# A nanobody against a DUF1566 domain, substitution by substitution

Target, a DUF1566 domain-containing protein from Burkholderia: MEATKNAIELPELNEGEHYAGILIGKDGAPSHHVILLAGDAEDLTWKAAKEWAASIGGDLPSRREQSLLFANLGEQFKRDWYWSAEQHSSNSGWAWYQLFHYGGQDCYGQFYEFRARAVRRLIIQ

Binder, the starting nanobody (VHH): EVQLVESGGGLVQAGGSLRLSCVASGIEDGLKYMAWYRQPPGNERDWVATIIKRKTDYADSVKGRFTVSRDNAKNTLYLQMNSLEPEDTATYYCWDKFDQIWGQGTLVTVSS

Backbone model:
């Protein structure tokens, strides 16, 4: 019997979670499953968004994860701006976010209040 | 489709005040991500003020003199400009950052 070489065991999902797919690791980092957690918070500064995501057992998504979320789970987001986990590299008062209206990514002041959703990650060996 | 129409510009003496309005049509979610810019004669557009939800921010040159506000029931963005100076002379534009739409502009001239 030939096993399907493309079969990937999907991770177990908790109630209200959605599977976004796999982010392929780069530069020695492992690949991981990306799971969207339940909940959609609004009117959070970047700091509050990070704290909120942690409070529900997750983390804000990276920019790469937000691209995956837009591609595979776009219907799970409002037509609005969502914080990412990433601070701007040269302006420490700014952080990245994704426009789930267009799927584009941009950065702006961390004291502005945007929406947040959280992910959890499962490493693939 | 979103359209933005500014009004309230005009000629005013230095030290005076004006209140600009920007009326939006075609807005479904209110005026959440808005800004004011201005273009002095012969120059590029400069950022003036931003209002995103409940947060505001201002260019250093207008801080303390200008106030941005919003009335969602009227779909109207405001810029209250006090203690006007001749260097405030410009065409003022509202900008919808979410939809990336500019208004047509309203001219403010501050005489000495």
């Amino acid at each position: 019997m030939e096993a399907t070489k493309n079969a990937i065991e999907l991770p177990e999902l908790n109630e209200g979670e959605h599977y976004a797919g796999i982010l392929i690791g780069k530069d020695g980092a492992p690949s991981h499953h990306v799971i969207l957690l339940a909940g959609d918070a609004e009117d959070l500064t970047w700091k509050a968004a990070k704290e909120w995501a942690a409070s529900i057992g997750g983390d804000l998504p990276s920019r790469r994860e937000q691209s995956l979320l837009f591609a595979n789970l776009g219907e799970q987001f409002k037509r609005d701006w969502y914080w990412s986990a990433e601070q701007h590299s040269s302006n420490s008062g700014w952080a990245w976010y994704q426009l789930f209206h267009y799927g584009g990514q941009d950065c702006y002041g961390q004291f502005y209040e945007f929406r947040a959703r959280a992910v959890r990650r499962l490493i693939i060996q | 489709e979103v359209q933005l129409v500014e009004s309230g510009g005009g000629l005013v003496q230095a030290g005076g005040s004006l209140r600009l309005s920007c009326v939006a049509s075609g807005i479904e979610d209110g005026l959440k991500y808005m800004a004011w810019y201005r273009q002095p004669p012969g120059n590029e557009r400069d950022w003036v003020a931003t209002i995103i939800k409940r947060k505001t921010d201002y260019a250093d040159s207008v801080k303390g003199r200008f106030t941005v506000s919003r009335d969602n029931a009227k779909n109207t963005l405001y810029l209250q400009m006090n203690s006007l100076e001749p260097e405030d002379t410009a065409t003022y534009y509202c900008w919808d950052k979410f939809d990336q739409i500019w208004g047509q502009g309203t001219l403010v001239t501050v005489s000495s």

Residues are numbered sequentially along each chain, so the nanobody numbers follow no antibody scheme. Every structure and every outcome described here is calculated; nothing has been measured at the bench.

## The site

The starting nanobody is modelled on a patch of the target that is both aromatic and charged. Tyr108 sits in a strand, while Trp81, Phe111, Tyr112 and Phe114 lie in loops, along with the acidic Asp43, Asp80 and Glu113 and the basic Arg79.

All three CDRs take part. In CDR1, Lys32 forms a salt bridge with the target's Asp80, and Tyr33 hydrogen-bonds to Asp80 while packing on Trp81 and Phe114. In CDR2, Ile52 lies against Tyr108 and Tyr112, Lys53 pairs with Asp43 and Asp80, and Arg54 and Lys55 both pair with Glu113. In CDR3, Lys97 packs on Trp81 and Tyr108, and Phe98 on Arg79, Trp81 and His101. This design is the first reference.

## p.Asp29Val

Asp29, in CDR1, makes only marginal contact with the target's Arg79. The substitution puts a small apolar side chain there.

The variant is predicted to bind much worse, and the reference stands. The model finds no reliable placement for it, so there are no new contacts to compare. Losing a negative charge beside Arg79 is a plausible cause.

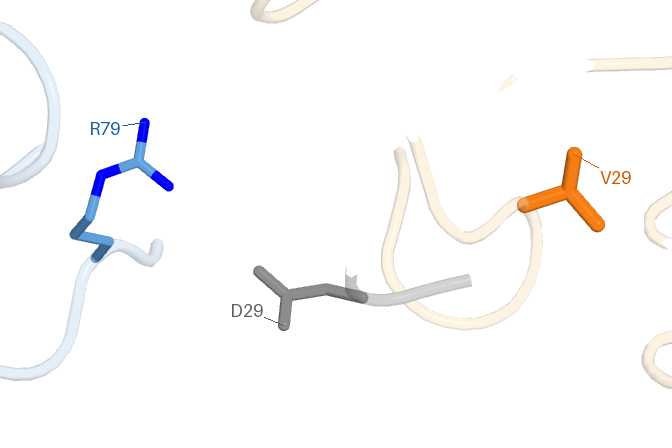
p.Asp29Val laid onto the earlier design's pose, with the old side chain in gray, the new one in orange and the target's Arg79 in blue. In every panel, a dashed line is a polar contact in that particular model; the text goes by what most predictions agree on, which may be fewer bonds.

## p.Tyr33Asp with p.Phe98Ser

This variant changes two aromatic residues. Tyr33 touches the target's Asp80, Trp81 and Phe114; Phe98 packs on Arg79, Trp81 and His101.

Together the substitutions are predicted to be severely damaging, and the reference is kept. The binding pose is lost. Both changes remove aromatic surface, and Asp33 would also bring a negative charge towards Asp80, but the pair cannot be separated.

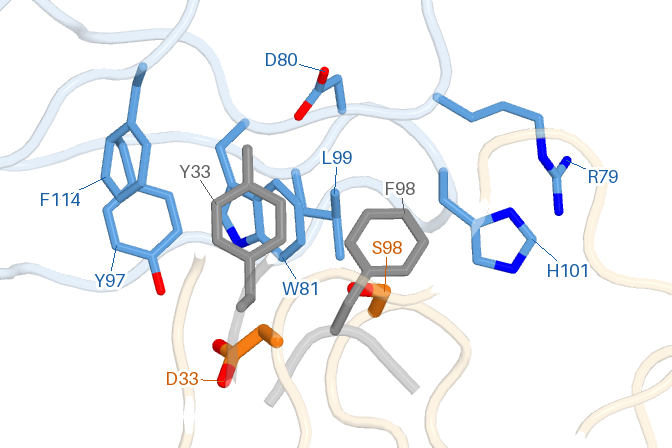
p.Tyr33Asp and p.Phe98Ser, with the target's Arg79, Asp80, Trp81, Tyr97, Leu99, His101 and Phe114.

## p.Tyr33Gly with p.Thr50Pro

Tyr33 changes again, this time to a residue with no side chain. Alongside it, Thr50 in CDR2, which packs on the target's Tyr112, becomes proline.

The variant is predicted to bind much better and becomes the new reference. Gly33 only grazes Trp81, and Pro50 makes light contact with Tyr108 and Tyr112. The gains are in the neighbors: Lys32 and Lys53 now pack on Trp81, and Lys97 hydrogen-bonds to Tyr97. Removing the bulky Tyr33 may open Trp81 to the lysines, though proline's share is unknown.

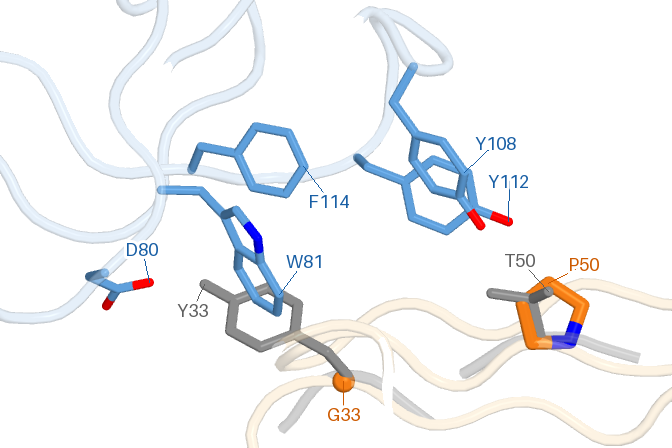
p.Tyr33Gly and p.Thr50Pro, with the target's Asp80, Trp81, Tyr108, Tyr112 and Phe114.

## p.Asp29Glu with p.Phe98Asp

In the new reference, Asp29 forms a full salt bridge with Arg79, and Phe98 also reaches Leu99. Here Asp29 gains length but keeps its charge, while Phe98 becomes acidic.

The pair is predicted to be severely damaging and is not carried forward. No dependable pose remains. A charged group in place of Phe98 probably suits the Trp81 and Leu99 surface poorly; the effect of Glu29 stays hidden.

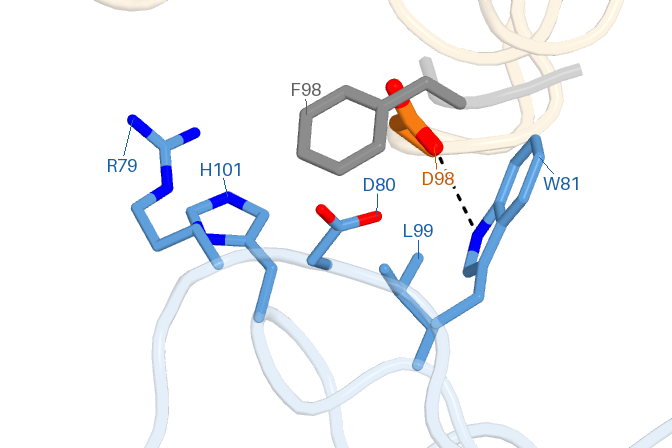
p.Phe98Asp, with the target's Arg79, Asp80, Trp81, Leu99 and His101.

## p.Asp29Tyr with p.Ile52Phe

Asp29 holds its salt bridge with Arg79, and Ile52 packs on Trp81, Tyr108 and Tyr112. Both become aromatic.

The variant is predicted to bind far worse, leaving the reference in place. The model cannot position it with confidence. Tyr29 lacks the charge that pairs with Arg79, and Phe52 may be too large for its place, but either could be responsible.

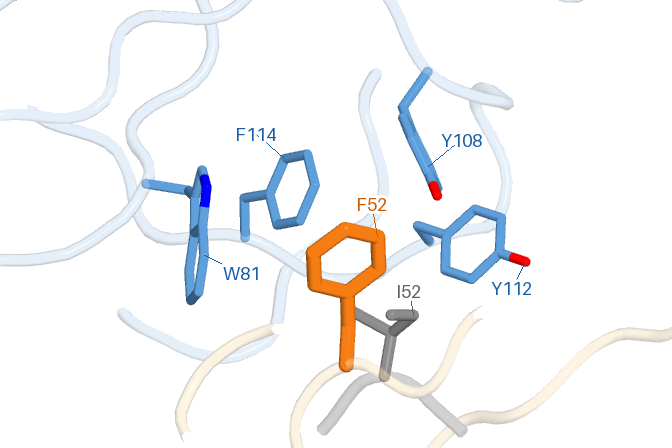
p.Ile52Phe, with the target's Trp81, Tyr108, Tyr112 and Phe114.

## p.Phe98Gln

This substitution tests Phe98 alone, replacing its packing on Arg79, Trp81, Leu99 and His101 with a polar amide.

It is predicted to be severely damaging, and the reference is unchanged. The pose disappears here too. With no second change to blame, the result suggests that this position needs an apolar side chain.

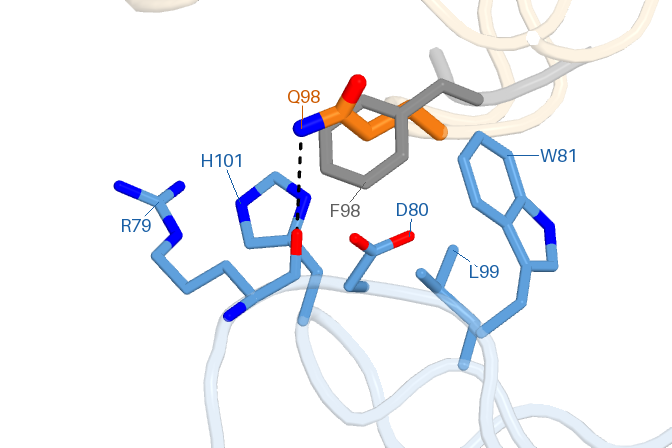
p.Phe98Gln, with the target's Arg79, Asp80, Trp81, Leu99 and His101.

## p.Lys53Val with p.Asp99Leu

Lys53 forms salt bridges with the target's Asp43 and Asp80 and packs on Trp81. Asp99, in CDR3, has slight contact with Tyr102. Both charged residues become apolar.

The prediction is much worse binding, so the reference holds. No trustworthy pose comes back. Valine cannot pair with the two target acids, which is the likelier problem, although Leu99 may contribute.

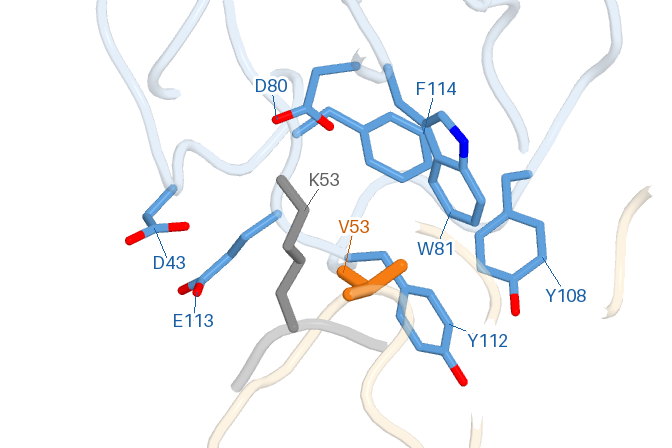
p.Lys53Val, with the target's Asp43, Asp80, Trp81, Tyr108, Tyr112, Glu113 and Phe114.

## p.Ile52Val

Ile52 packs on Trp81, Tyr108 and Tyr112; valine is the same kind of side chain, one carbon smaller.

The variant is predicted to bind worse, and the reference remains. Val52 keeps all three contacts, but Lys53 loses its salt bridge with Asp43 and Lys55 loses the one with Glu113. The smaller side chain may let the loop settle differently.

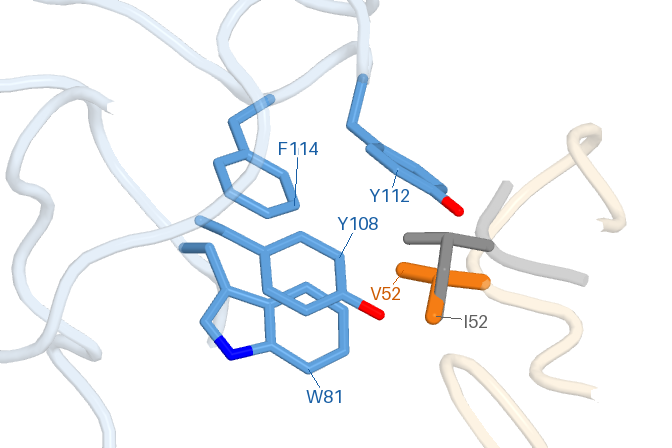
p.Ile52Val, with the target's Trp81, Tyr108, Tyr112 and Phe114.

## p.Asp29Tyr with p.Lys97Arg

Tyr29 returns, now beside a change in CDR3. Lys97 packs on Trp81, Tyr97 and Tyr108 and hydrogen-bonds to Tyr97; arginine keeps its positive charge but is bulkier.

The pair is predicted to be severely damaging and is dropped. The pose is lost again. Breaking the Asp29 salt bridge with Arg79 is a reasonable suspect, and Arg97 cannot be judged separately.

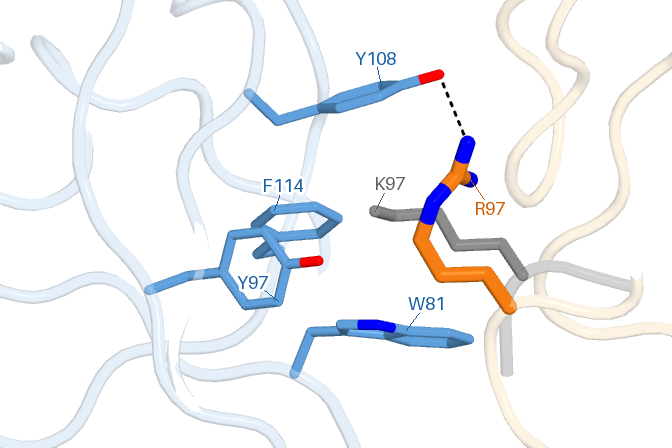
p.Lys97Arg, with the target's Trp81, Tyr97, Tyr108 and Phe114.

## p.Asp57Gln with p.Phe98Gly

Asp57, at the end of CDR2, packs on the target's Phe111. It becomes a neutral amide while Phe98 loses its side chain entirely.

Binding is predicted to be much worse, and the reference stays. The model offers no firm pose. Glycine removes all the apolar surface Phe98 supplied, which may be enough, but Gln57 is not cleared.

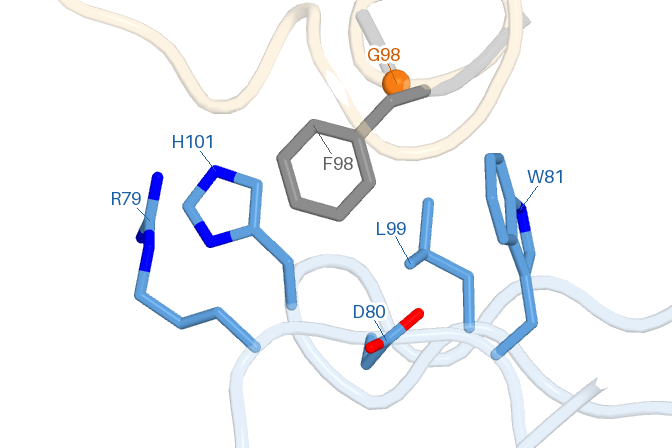
p.Phe98Gly laid onto the earlier design's pose, with the target's Arg79, Asp80, Trp81, Leu99 and His101.

## p.Lys97His with p.Phe98Gly

Gly98 appears again, now next to histidine in place of Lys97, the residue that contacts Trp81, Tyr97 and Tyr108.

This combination, too, is predicted to be severely damaging, and the reference is retained. No stable placement emerges. The missing side chain at 98 fits the pattern so far; His97 cannot be assessed on its own.

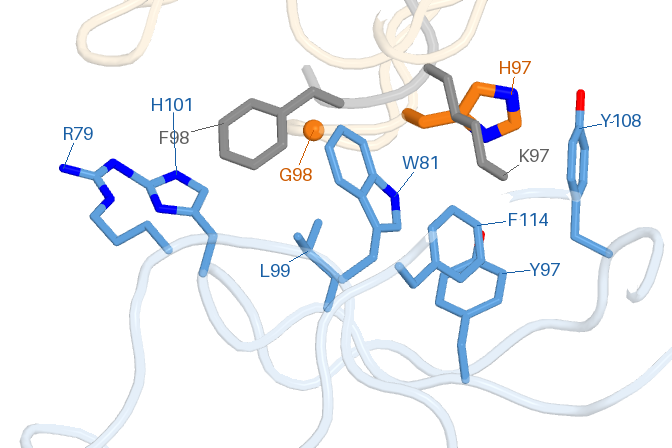
p.Lys97His and p.Phe98Gly, with the target's Arg79, Trp81, Tyr97, Leu99, His101, Tyr108 and Phe114.

## p.Phe98Met

Phe98, still packed on Arg79, Trp81, Leu99 and His101, becomes methionine: apolar, but flexible and not aromatic.

The substitution is predicted to be advantageous and sets a new reference. Met98 packs on Arg79, Asp80, Trp81 and His101, and its backbone hydrogen-bonds to His101. Lys32 gains a hydrogen bond to the backbone of Arg79, and Asp99 a salt bridge with the Arg79 side chain. The position appears to need apolar character rather than an aromatic ring.

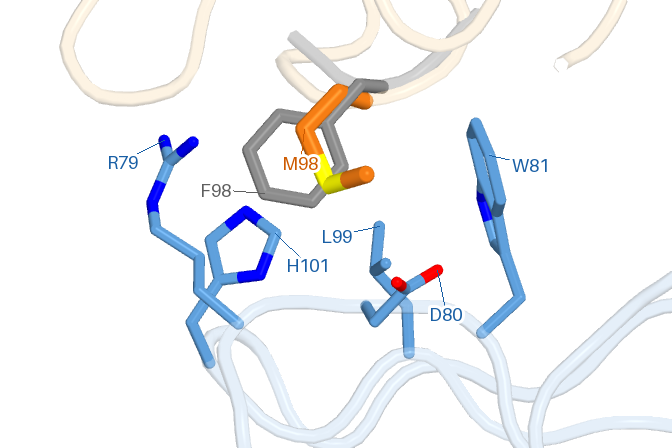
p.Phe98Met, with the target's Arg79, Asp80, Trp81, Leu99 and His101.

## p.Lys55Trp

Lys55 packs on Phe111, Tyr112 and Glu113 and hydrogen-bonds to the backbone of Phe111. Tryptophan is larger and uncharged.

The variant is predicted to bind much worse, so the reference is kept. Trp55 still packs on Tyr112 and Glu113 but leaves Phe111, and Lys53 loses its salt bridge with Asp43. Lys97 gains one with Asp106, evidently not enough to compensate. Losing a positive charge beside Glu113 probably hurts.

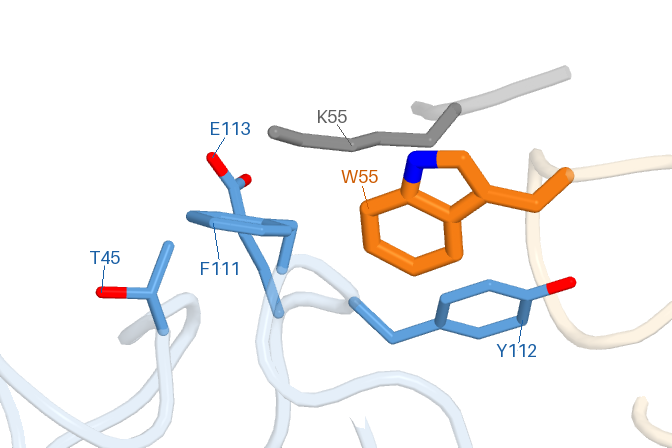
p.Lys55Trp, with the target's Thr45, Phe111, Tyr112 and Glu113.

## p.Pro50Thr with p.Lys97Glu

Pro50, lightly touching Tyr108 and Tyr112, reverts to threonine. Lys97, which packs on Trp81 and Tyr108 and hydrogen-bonds to Tyr97, has its charge reversed.

The pair is predicted to be tolerated, with binding about the same, and the reference does not change. Thr50 packs on Tyr112. Glu97 keeps Lys97's packing but hydrogen-bonds to Tyr108 instead of Tyr97. Either charge can evidently sit among these aromatics, though opposing effects from the two changes could be canceling.

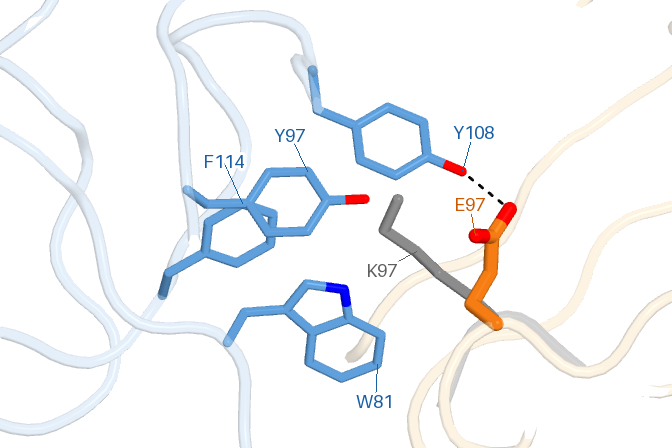
p.Lys97Glu, with the target's Trp81, Tyr97, Tyr108 and Phe114.

## p.Lys97Glu with p.Met98Leu

Glu97 is tried again with Pro50 in place. Beside it, Met98, which packs on Arg79, Asp80, Trp81 and His101, becomes the more compact leucine.

The variant is predicted to bind better and becomes the reference. Glu97 hydrogen-bonds to Trp81, Tyr97 and Tyr108 and packs on all three and Leu99. Leu98 packs on Arg79 and Trp81, with backbone hydrogen bonds to Arg79 and His101. Glu97's additional hydrogen bonds offer a likely reason, but the two contributions are not separated.

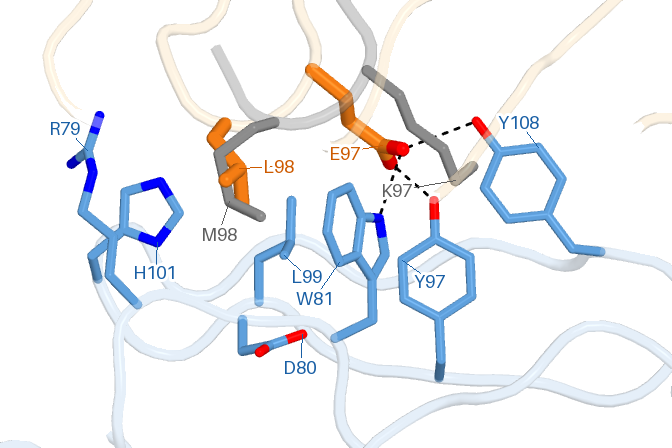
p.Lys97Glu and p.Met98Leu, with the target's Arg79, Asp80, Trp81, Tyr97, Leu99, His101 and Tyr108.

## p.Ile52Leu with p.Lys53Arg

Ile52 now packs on Trp81, Tyr108, Tyr112 and Phe114, and Lys53 pairs with Asp43 and Asp80 while packing on Trp81. Both substitutions are conservative.

Together they are predicted to be severely damaging, and the reference stands. Leu52 loses Tyr112. Arg53 keeps both salt bridges and adds Glu42, but lies close to the target's Arg115, where like charges repel. Trp47 also loses its packing on Trp94.

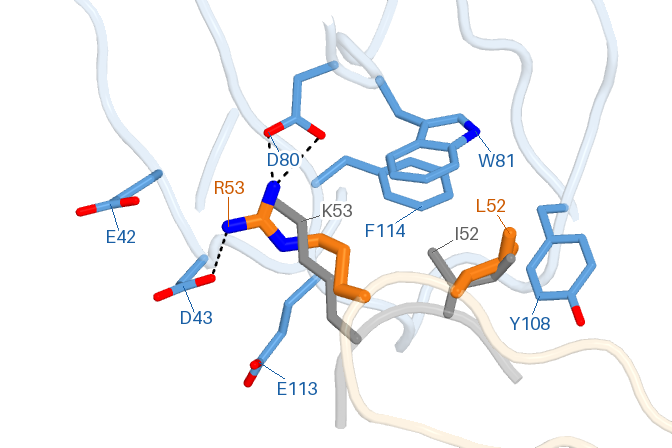
p.Ile52Leu and p.Lys53Arg, with the target's Glu42, Asp43, Asp80, Trp81, Tyr108, Glu113 and Phe114.

## p.Thr56Ser with p.Asp57Tyr

Thr56 lightly touches Phe111 and Tyr112. Asp57 packs on the same two residues, and its backbone hydrogen-bonds to Tyr112.

The pair is predicted to bind worse and is not adopted. Tyr57 keeps the packing but loses the backbone hydrogen bond, and Lys32 loses its salt bridge with Asp80. These losses fit the result, but the contacts don't show which substitution causes them.

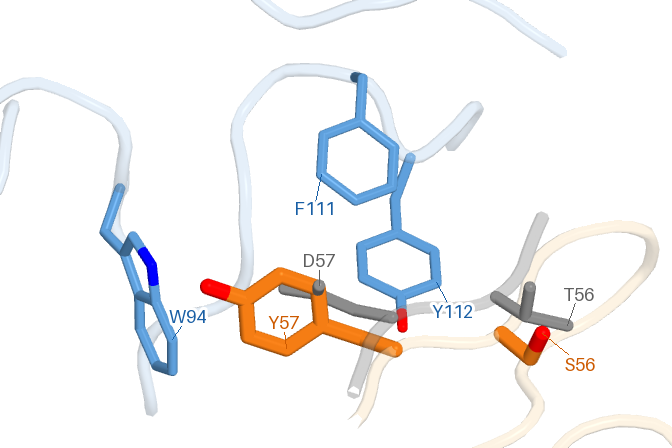
p.Thr56Ser and p.Asp57Tyr, with the target's Trp94, Phe111 and Tyr112.

## p.Asp29Trp with p.Glu97Leu

Asp29 holds its salt bridge with Arg79; Glu97 hydrogen-bonds to Trp81, Tyr97 and Tyr108. Both acids give way to apolar side chains.

The variant is predicted to bind much worse, and the reference remains. Trp29 packs on Arg79 without the salt bridge. Leu97 still packs on Trp81 and Tyr108 but makes no hydrogen bonds. Losing these polar interactions probably outweighs the packing that survives.

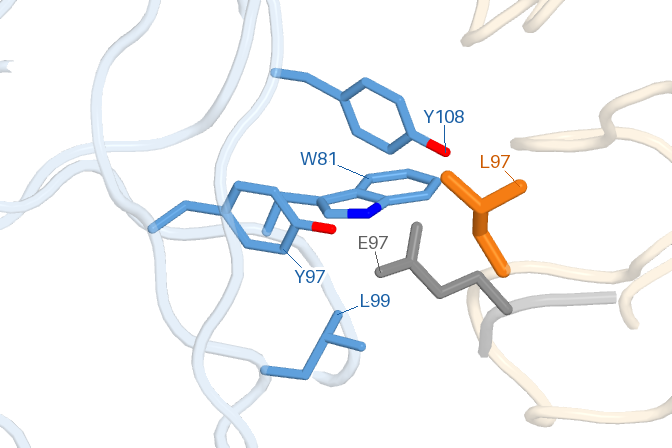
p.Glu97Leu, with the target's Trp81, Tyr97, Leu99 and Tyr108.

## The best design

The best design overall is the reference set by p.Lys97Glu with p.Met98Leu. Relative to the start it carries p.Tyr33Gly, p.Thr50Pro, p.Lys97Glu and p.Phe98Leu, and it is predicted to bind much better.

Final nanobody: EVQLVESGGGLVQAGGSLRLSCVASGIEDGLKGMAWYRQPPGNERDWVAPIIKRKTDYADSVKGRFTVSRDNAKNTLYLQMNSLEPEDTATYYCWDELDQIWGQGTLVTVSS

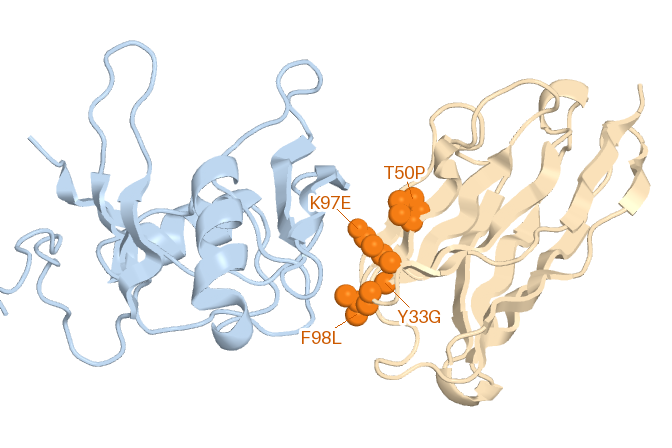
The whole final complex, with the target in pale blue, the binder in pale orange and the side chains that differ from the start as orange spheres.

## What this target wants from a binder

The predictions favor an apolar side chain at binder position 98, against the target's Arg79 and Trp81. Phe, Met and Leu all hold a pose there, while Gln alone loses it, as do Ser, Asp and Gly in combinations. Next door, position 97 accepts Lys or Glu among Trp81, Tyr97 and Tyr108; Glu does best beside Leu98, and Arg, His and Leu appear only in failing pairs.

Position 29 favors Asp, facing Arg79. Valine alone is damaging, and every other replacement fails in company. In CDR2, Ile52 suits the aromatic cluster, and even valine costs binding. Lysines at 53 and 55 answer Asp43, Asp80 and Glu113: Trp55 is damaging by itself, whereas the evidence for Lys53 comes only from pairs. Asp57 also looks worth keeping, with the same reservation.

Glycine at 33 with proline at 50 brings a large predicted gain, but their separate contributions are unknown. What the predictions advise against is polar or missing side chains at 98, loss of the acid at 29, loss of the positive charge at 55, and changes to Ile52, even conservative ones.